# Mutations in an antibody Fv against a Streptomyces anti-sigma factor antagonist

The target was an anti-sigma factor antagonist from Streptomyces.

Target sequence: MHPEFHIRHHDERDWTVIEIRGEVDVHTVPRIREDLGKKIQAGRHRLIVDLTDTTFMDSTGLGLLVSVHKRIRARAGALRLVIVNPDIRQIFTITSLDQIFPIYGSTQAALA

Starting Fv, numbered sequentially along each chain: VH: QITLKESGPTLVKPTQTLTLTCTFSGFSLSSSFGDDSWIRQPPGKALEWLASIFGGEFNSYNPSLKSRLTVTKDTSKNQVVLTMTNMDPVDTATYYCARLLQSSRMYWGQGTLVTVSS VL: DIQMTQSPSSLSTSVGDRVTITCRASQDRNYRLAWYQQKPGKAPKLLIYDYNKLASGVASRFSGSGSGTDFTFTISSLQPEDVATYFCQQYDSVPFTFGQGTKLEIK

A model of the two together, with the target as the first chain:
Amino acid sequence: MHPEFHIRHHDERDWTVIEIRGEVDVHTVPRIREDLGKKIQAGRHRLIVDLTDTTFMDSTGLGLLVSVHKRIRARAGALRLVIVNPDIRQIFTITSLDQIFPIYGSTQAALA
Amino acid sequence: QITLKESGPTLVKPTQTLTLTCTFSGFSLSSSFGDDSWIRQPPGKALEWLASIFGGEFNSYNPSLKSRLTVTKDTSKNQVVLTMTNMDPVDTATYYCARLLQSSRMYWGQGTLVTVSS
Amino acid sequence: DIQMTQSPSSLSTSVGDRVTITCRASQDRNYRLAWYQQKPGKAPKLLIYDYNKLASGVASRFSGSGSGTDFTFTISSLQPEDVATYFCQQYDSVPFTFGQGTKLEIK
Repeated sequence: MHPEFHIRHHDERDWTVIEIRGEVDVHTVPRIREDLGKKIQAGRHRLIVDLTDTTFMDSTGLGLLVSVHKRIRARAGALRLVIVNPDIRQIFTITSLDQIFPIYGSTQAALA
Repeated sequence: QITLKESGPTLVKPTQTLTLTCTFSGFSLSSSFGDDSWIRQPPGKALEWLASIFGGEFNSYNPSLKSRLTVTKDTSKNQVVLTMTNMDPVDTATYYCARLLQSSRMYWGQGTLVTVSS
Repeated sequence: DIQMTQSPSSLSTSVGDRVTITCRASQDRNYRLAWYQQKPGKAPKLLIYDYNKLASGVASRFSGSGSGTDFTFTISSLQPEDVATYFCQQYDSVPFTFGQGTKLEIK
């Protein structure tokens, strides 16, 4: 367990905003997958995953986001990311996933 | 302490395929994260980024060389492998592997000179 | 592709002097920029990342600055061990590209 790890969520307009604090890795991904899966099952297909307070991400975390993107696209939804930390942003650049995911510098920008 | 070492042939003939291996010591790739890259430097010239791999499935390549490059990761051998097809004398360079951990930590191998000549 | 143009190509100066090297990106503002030191026969060593942040274990006489497309690397007081070639690199977009380098020598 990661005492600094938190998932919080709220609705803004027709978006569900999921805030993830701490590390996104093999140890935390199962809990994140469960939480996002519940939102998708409940019909929430417009998701903003806010990684502003995410301090670390490995390839397990990337794989989760790709999987969620596919599920949401199959339901005519949208997945947007908020990434402020340049090191987290770089992971998407080096993997070219910044060409797949819309990435914003703030939740306000992601909502527009 | 983390170390990287490049290995492979030092002399390759034109049209042949080059295979270079980066072997990691001091940690396990199966328990690690980070961006593993191949970068080359022709004698007296600028560094050129070739390819990167993140997490075994997330590859990226320099677009100008993409058709000739493959990067793979073998976690059981603690290795990252670069394959470059159709070698030409202009590909003569020192080839480096490097690992970027988040923020300010970067590790480089010592480099290996590959000469492409008849 | 984003091209990185460095100047000067070489520089010869004295121990204790302030050294300034510039790097220009061919496209709009790019703050994902690094500076490397490379000594003959050795791999590059990262000095500055994100244009102005000092890498771990790097001496404080090294610094970076810049805005828009123009970036500057500074050694506040040149030391004998700083003889090397220095490169900038952008890592904002693929392919990541490097400047041609600046050879720094002591007079």

All structures and changes in binding were computed predictions, and none was measured experimentally.

## Design 1: heavy-chain Q102N, light-chain R32K

Heavy-chain Gln102 lay against target Phe56 and hydrogen-bonded to the Met57 backbone. Light-chain Arg32 hydrogen-bonded to target Pro86 and Gln90 and formed a salt bridge with Asp87. With both shortened, the design was predicted to bind worse than the parent sequence, here the starting Fv. No reliable pose emerged. Lysine kept the charge, so reach or hydrogen-bond geometry may have mattered at either site.

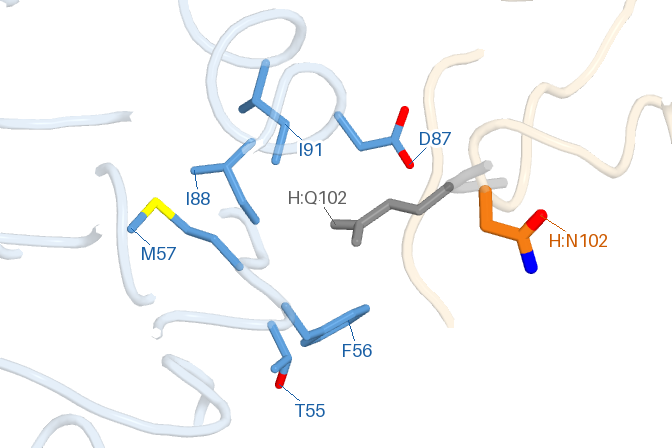
Heavy-chain Q102N overlaid on the parent pose, with the old side chain gray, the new one orange, and target residues including Phe56 and Met57 blue. Here and below, any dashes link polar atoms that lie close in one sampled model; a bond that most other predictions lack is treated as absent in the text.

## Design 2: heavy-chain Q102K, light-chain R32M

The same two hydrogen-bonding residues became lysine and methionine. The modelled interface deteriorated, and the Fv could not be placed with confidence. Methionine cannot reproduce arginine's polar bonds, although the lysine may also have contributed.

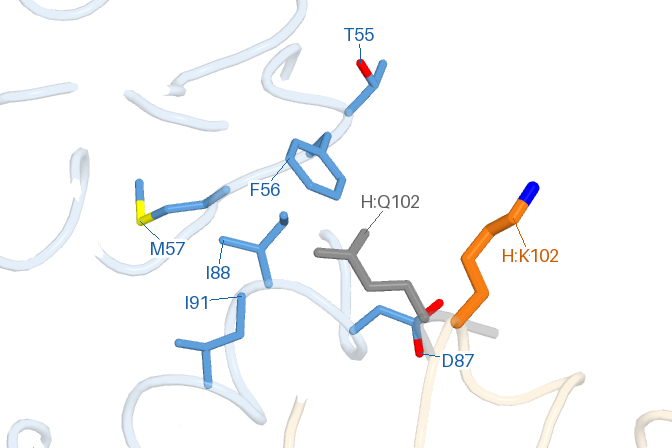
Heavy-chain Q102K overlaid on the parent pose near target Phe56, Met57 and Asp87.

## Design 3: heavy-chain N59V, light-chain V94Q

Heavy-chain Asn59 only grazed target Thr95, as light-chain Val94 did target Thr93. Replacing them gave worse predicted binding and an uncertain pose. Such faint contacts did not explain the loss.

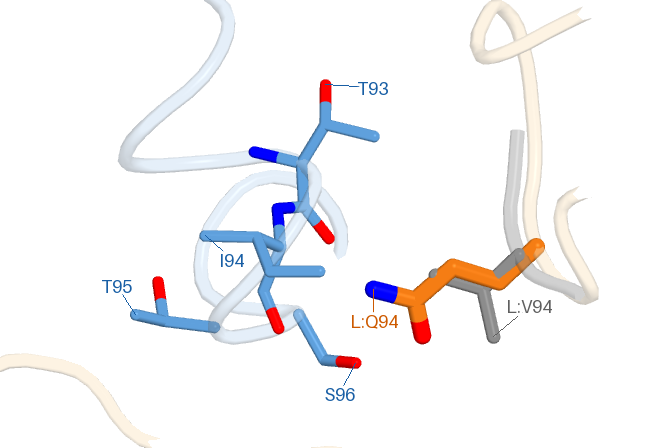
Light-chain V94Q overlaid on the parent pose near target Thr93 and Ile94.

## Design 4: heavy-chain D35L, E57A and L100E

Heavy-chain Asp35 rested against target Ile94, while heavy-chain Glu57 and Leu100 had no lasting target contacts. The triple mutant was predicted to bind far better and became the parent sequence.

Heavy-chain Leu35 still met target Ile94, and the other two new residues made no stable contact. Heavy-chain Phe54 lost target Thr95, and heavy-chain Gln102 lost target Phe56 and Met57. Leucine plausibly avoided the cost of stripping water from a carboxylate beside a hydrophobic side chain, but its share of the gain was not isolated.

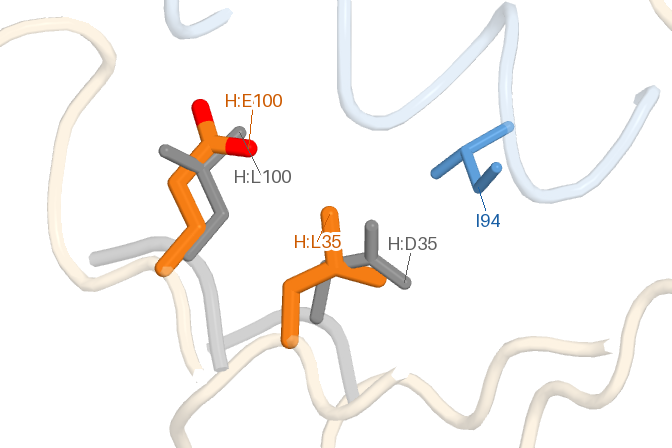
Heavy-chain D35L and L100E with target Ile94.

## Design 5: heavy-chain S32L and F58L, light-chain V94T

In the new parent sequence, heavy-chain Ser32 hydrogen-bonded to target Asp58 and, through its backbone, to target Ser59. Heavy-chain Phe58 covered target Ser59, Leu62, Thr95 and Leu97, and light-chain Val94 brushed target Thr93 and Ile94. With all three mutated, the modelled interface deteriorated sharply, leaving no dependable pose. One possible cause was that leucine covered the largely nonpolar patch less well than phenylalanine.

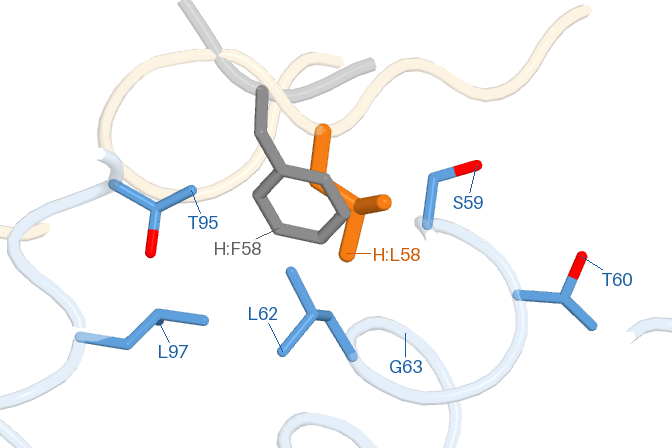
Heavy-chain F58L with target Ser59, Leu62, Thr95 and Leu97.

## Design 6: heavy-chain S32T, light-chain R32M

These mutations replaced the serine bonded to target Asp58 and Ser59 and the arginine engaging target Pro86, Asp87 and Gln90. Predicted binding was much worse, and the new contacts were unresolved. Losing arginine's polar bonds was again a likely cost, and threonine's branching may have disturbed its loop.

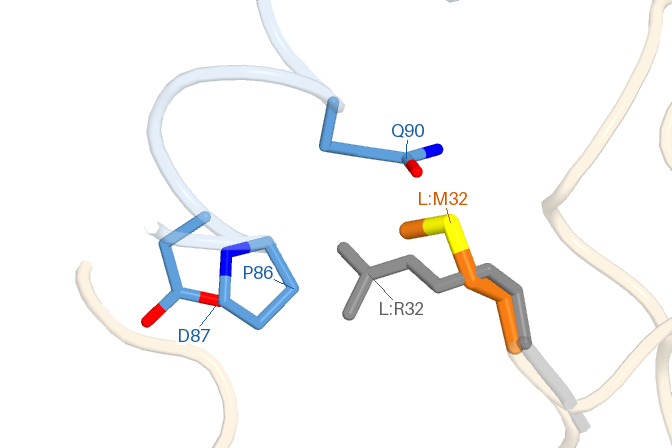
Light-chain R32M overlaid on the parent pose near target Pro86, Asp87 and Gln90.

## Design 7: heavy-chain G55L and F58Y

Heavy-chain Gly55, which skimmed target Ser59, gained a side chain, and heavy-chain Phe58, against target Leu62 and Leu97, gained a hydroxyl. The design was predicted to bind far worse and had no settled pose. The hydroxyl may have suited its nonpolar surroundings poorly, or the loop may have needed glycine's backbone freedom.

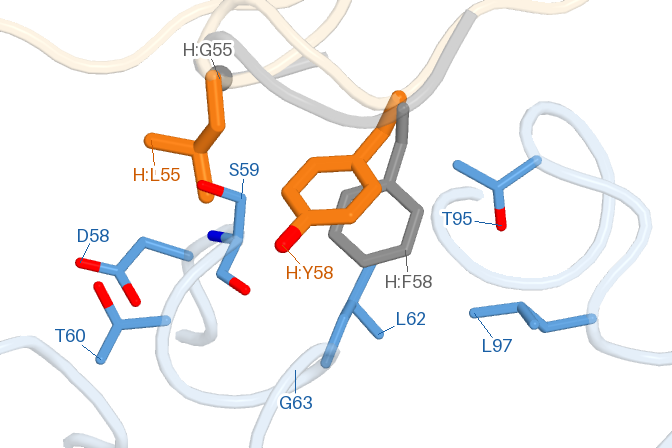
Heavy-chain F58Y and G55L overlaid on the parent pose near target Ser59, Leu62 and Leu97.

## Design 8: heavy-chain S52V, light-chain R32W

Heavy-chain Ser52 adjoined target Ile94, and light-chain Arg32 bonded to target Asp87 and Gln90. A large deterioration of the modelled interface followed their replacement, with no trustworthy pose. Tryptophan cannot form the salt bridge, and valine might have crowded target Ile94.

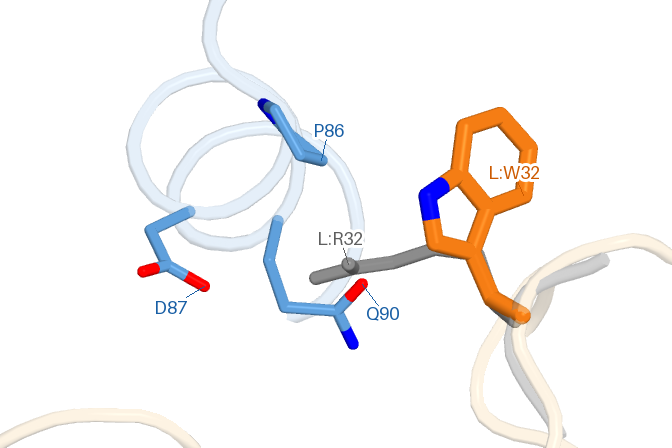
Light-chain R32W overlaid on the parent pose near target Pro86, Asp87 and Gln90.

## Design 9: heavy-chain S32D and G55H

Heavy-chain Ser32 bonded to target Asp58 and Ser59, with heavy-chain Gly55 just reaching the latter. Mutating both made predicted binding far worse. The pose was indeterminate, but repulsion between the new aspartate and target Asp58 was plausible, as was loop strain from losing glycine.

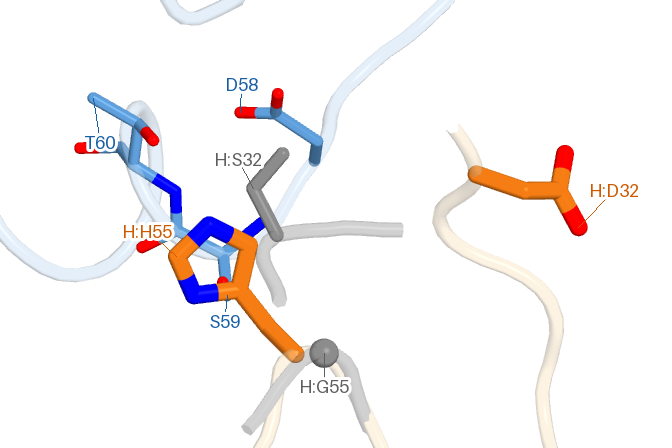
Heavy-chain S32D and G55H overlaid on the parent pose near target Asp58, Ser59 and Thr60.

## Design 10: heavy-chain F58Y, light-chain V94W

Heavy-chain Phe58 sat on the target's Leu62 and Leu97 patch, while light-chain Val94 lightly touched target Thr93 and Ile94. The modelled interface deteriorated greatly, and no clear pose remained. A second loss involving tyrosine cast suspicion on its hydroxyl, though the bulky tryptophan could also have been responsible.

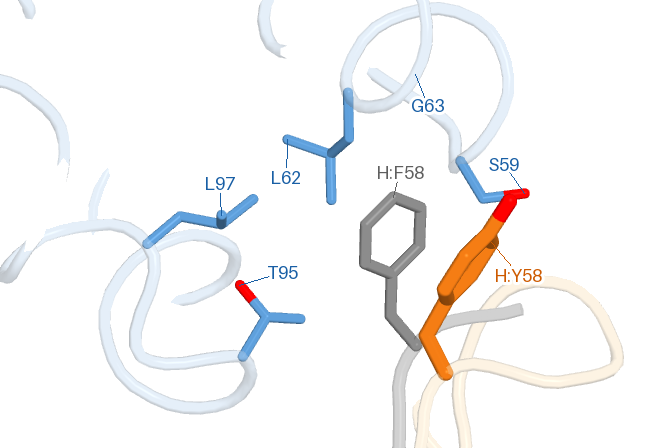
Heavy-chain F58Y overlaid on the parent pose near target Leu62, Thr95 and Leu97.

## Design 11: heavy-chain S32H and S60N

Heavy-chain Ser32 hydrogen-bonded to target Asp58 and Ser59, and heavy-chain Ser60 touched target Ile94 and bonded to its backbone. This design was predicted to bind better, and both mutations joined the parent sequence.

Heavy-chain His32 gave up the hydrogen bond to target Asp58 but still lay against it, keeping the backbone bonds to target Ser59. Heavy-chain Asn60 retained the bond to target Ile94, met target Thr95 and added a hydrogen bond to target Ser96. The amide's longer reach offered a likely explanation, although neither mutation was tested alone.

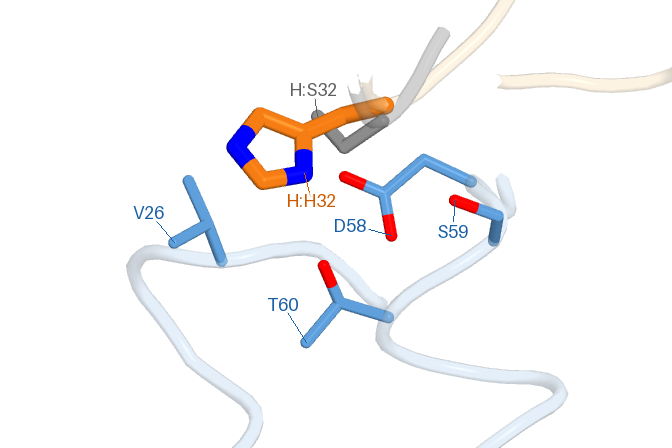
Heavy-chain S32H with target Val26, Asp58, Ser59 and Thr60.

## Design 12: heavy-chain N60M and Q102I

Heavy-chain Asn60 bonded to target Ile94 and Ser96, whereas heavy-chain Gln102 now only grazed target Asp87. With both made hydrophobic, the Fv was predicted to bind far worse and could not be reliably positioned. Methionine's inability to replace the amide's hydrogen bonds probably contributed.

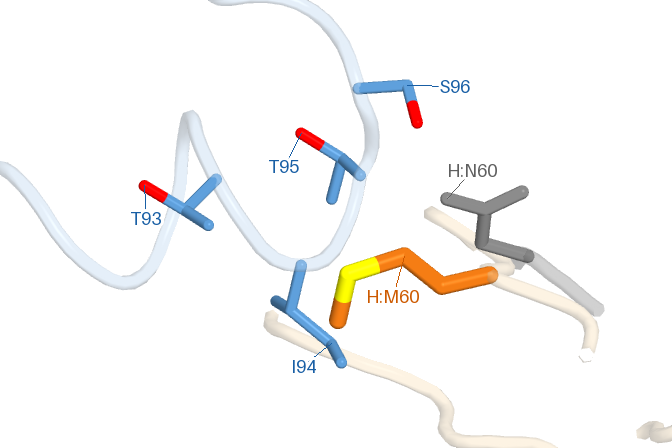
Heavy-chain N60M overlaid on the parent pose near target Ile94, Thr95 and Ser96.

## Design 13: heavy-chain F33Q, light-chain V94L

Heavy-chain Phe33 leaned on target Phe56 and Asp58, and light-chain Val94 skirted target Thr93, Ile94 and Ser96. The modelled interface deteriorated when they were replaced.

Heavy-chain Gln33 kept target Asp58 and hydrogen-bonded to Ser59 but lost Phe56, while heavy-chain His32 lost its contacts with target Asp58 and Ser59. Light-chain Leu94 stayed peripheral. Heavy-chain Phe54 regained target Thr95, and light-chain Arg32 recovered a salt bridge to target Asp87 that the parent sequence lacked. These gains apparently did not offset losing the aromatic contact and the neighbouring backbone bonds.

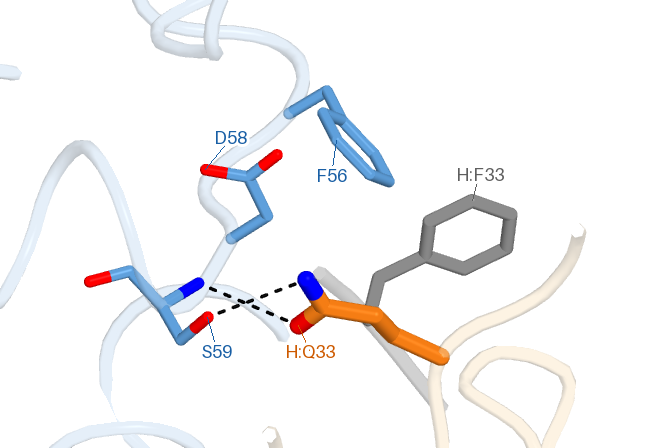
Heavy-chain F33Q with target Phe56, Asp58 and Ser59.

## Design 14: light-chain K53N and F96R

Light-chain Lys53 had no persistent target contact, and light-chain Phe96 lay against target Thr93 and Ile94. Predicted binding was essentially unchanged, and the parent sequence was kept.

Light-chain Asn53 remained unengaged. Light-chain Arg96 lost target Thr93 but kept Ile94 and hydrogen-bonded to Gln90, while light-chain Val94 settled against target Ile94. The new contacts may have roughly compensated for the missing ring.

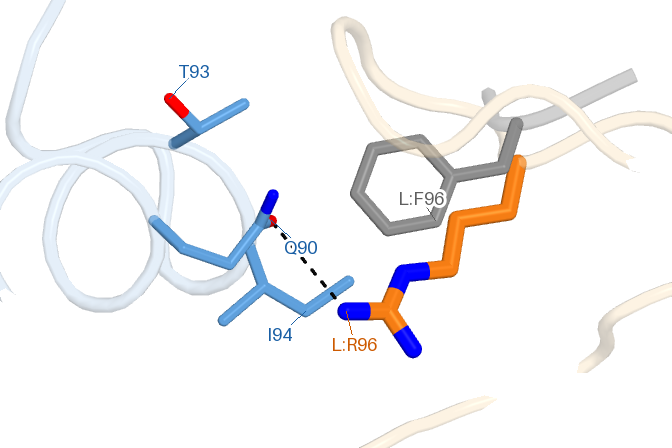
Light-chain F96R with target Gln90, Thr93 and Ile94.

## Design 15: heavy-chain G56E and N60M

Heavy-chain Gly56 scarcely reached target Ser59, while heavy-chain Asn60 engaged target Ile94, Thr95 and Ser96. The result was much worse predicted binding, without a credible pose. This again suggested a need for the asparagine's hydrogen bonds, though replacing a loop glycine with glutamate could also have hurt.

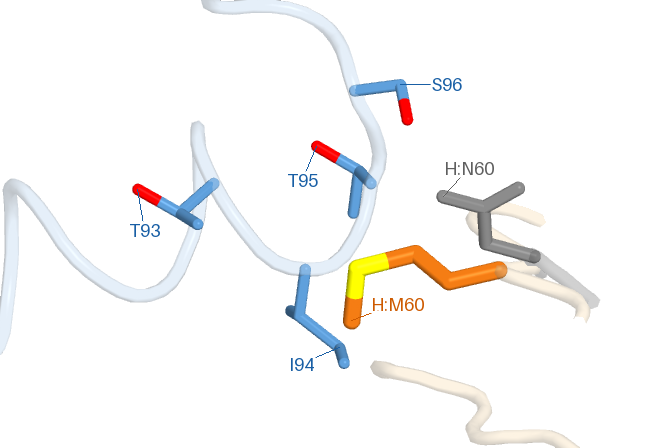
Heavy-chain N60M overlaid on the parent pose beside target Thr93 through Ser96.

## Design 16: heavy-chain Q102I, light-chain D92L

Heavy-chain Gln102 made marginal contact with target Asp87, as did light-chain Asp92 with target Thr93. Making both nonpolar caused the modelled interface to deteriorate severely. The pose was uncertain, and the old contacts did not account for so large an effect.

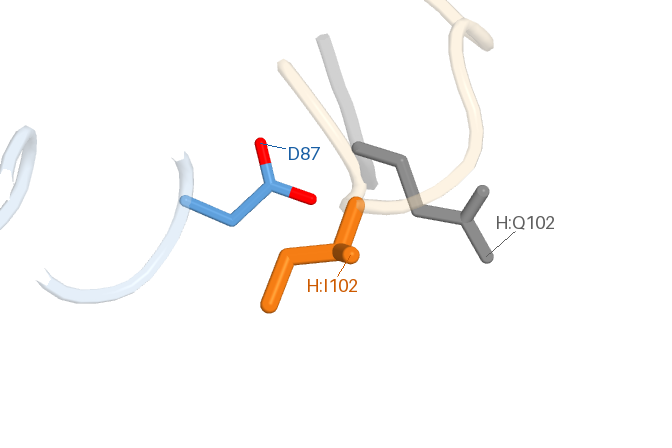
Heavy-chain Q102I overlaid on the parent pose near target Asp87.

## Design 17: heavy-chain F33Q, light-chain D92L and F96R

Heavy-chain Phe33 contacted target Phe56 and Asp58, light-chain Asp92 brushed target Thr93, and light-chain Phe96 covered target Thr93 and Ile94. The combination was predicted to bind far worse.

The pose shifted. Heavy-chain Gln33 touched target Phe56 and Asp58 and bonded to the Met57 backbone. Light-chain Leu92 reached target Gln99, and light-chain Arg96 bonded to the backbone of target Ile94. Heavy-chain Phe54 gained target Ile94 and Thr95, and heavy-chain Gly56 bonded to target Ser59. As in design 13, however, heavy-chain His32 lost its hold on target Asp58 and Ser59, suggesting that the adjacent phenylalanine had helped position it.

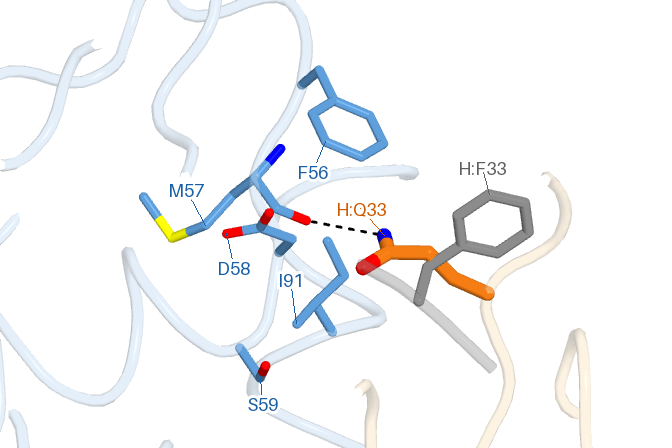
Heavy-chain F33Q near target Phe56, Met57 and Asp58, with the parent Fv overlaid on the new pose.

## The final sequence and what the target wanted

Design 11 was the best overall, carrying heavy-chain S32H, D35L, E57A, S60N and L100E. It was predicted to bind far better than the starting Fv, with moderate confidence in the modelled interface.

Final sequence: VH: QITLKESGPTLVKPTQTLTLTCTFSGFSLSSHFGLDSWIRQPPGKALEWLASIFGGAFNNYNPSLKSRLTVTKDTSKNQVVLTMTNMDPVDTATYYCARELQSSRMYWGQGTLVTVSS VL: DIQMTQSPSSLSTSVGDRVTITCRASQDRNYRLAWYQQKPGKAPKLLIYDYNKLASGVASRFSGSGSGTDFTFTISSLQPEDVATYFCQQYDSVPFTFGQGTKLEIK

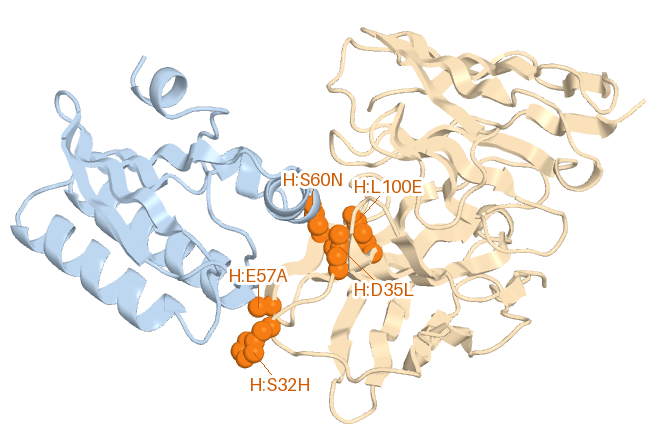
The final complex, with the target pale blue, the Fv pale orange and side chains differing from the start as orange spheres.

The predictions favored an uncharged, largely hydrophobic surround for target Ile94, supplied by heavy-chain Leu35 and Ser52 and light-chain Phe96, although arginine was tolerated at the last position in one design. They also favored three heavy-chain aromatic rings: Phe33 against target Phe56, Phe54 against target Leu62 and Ile91, and Phe58 against target Leu62 and Leu97.

Around this core, they favored well-placed polar groups. Heavy-chain His32 offered its backbone to target Ser59, heavy-chain Asn60 bridged target Ile94 and Ser96, and heavy-chain Ser103 bonded to target Asp87. Light-chain Arg32 reached target Pro86 and Gln90, with the backbone of light-chain Tyr91 also holding the latter.

Because mutations always came in groups, the cautions remained tentative. The predictions disfavored designs that replaced light-chain Arg32 or heavy-chain Phe33, Phe58, Gly55 or Gly56, put methionine at heavy-chain position 60, or put leucine, threonine or aspartate at heavy-chain position 32. They also favored leaving heavy-chain Gln102 and light-chain Asp92 and Val94 alone, however lightly those residues touched the target.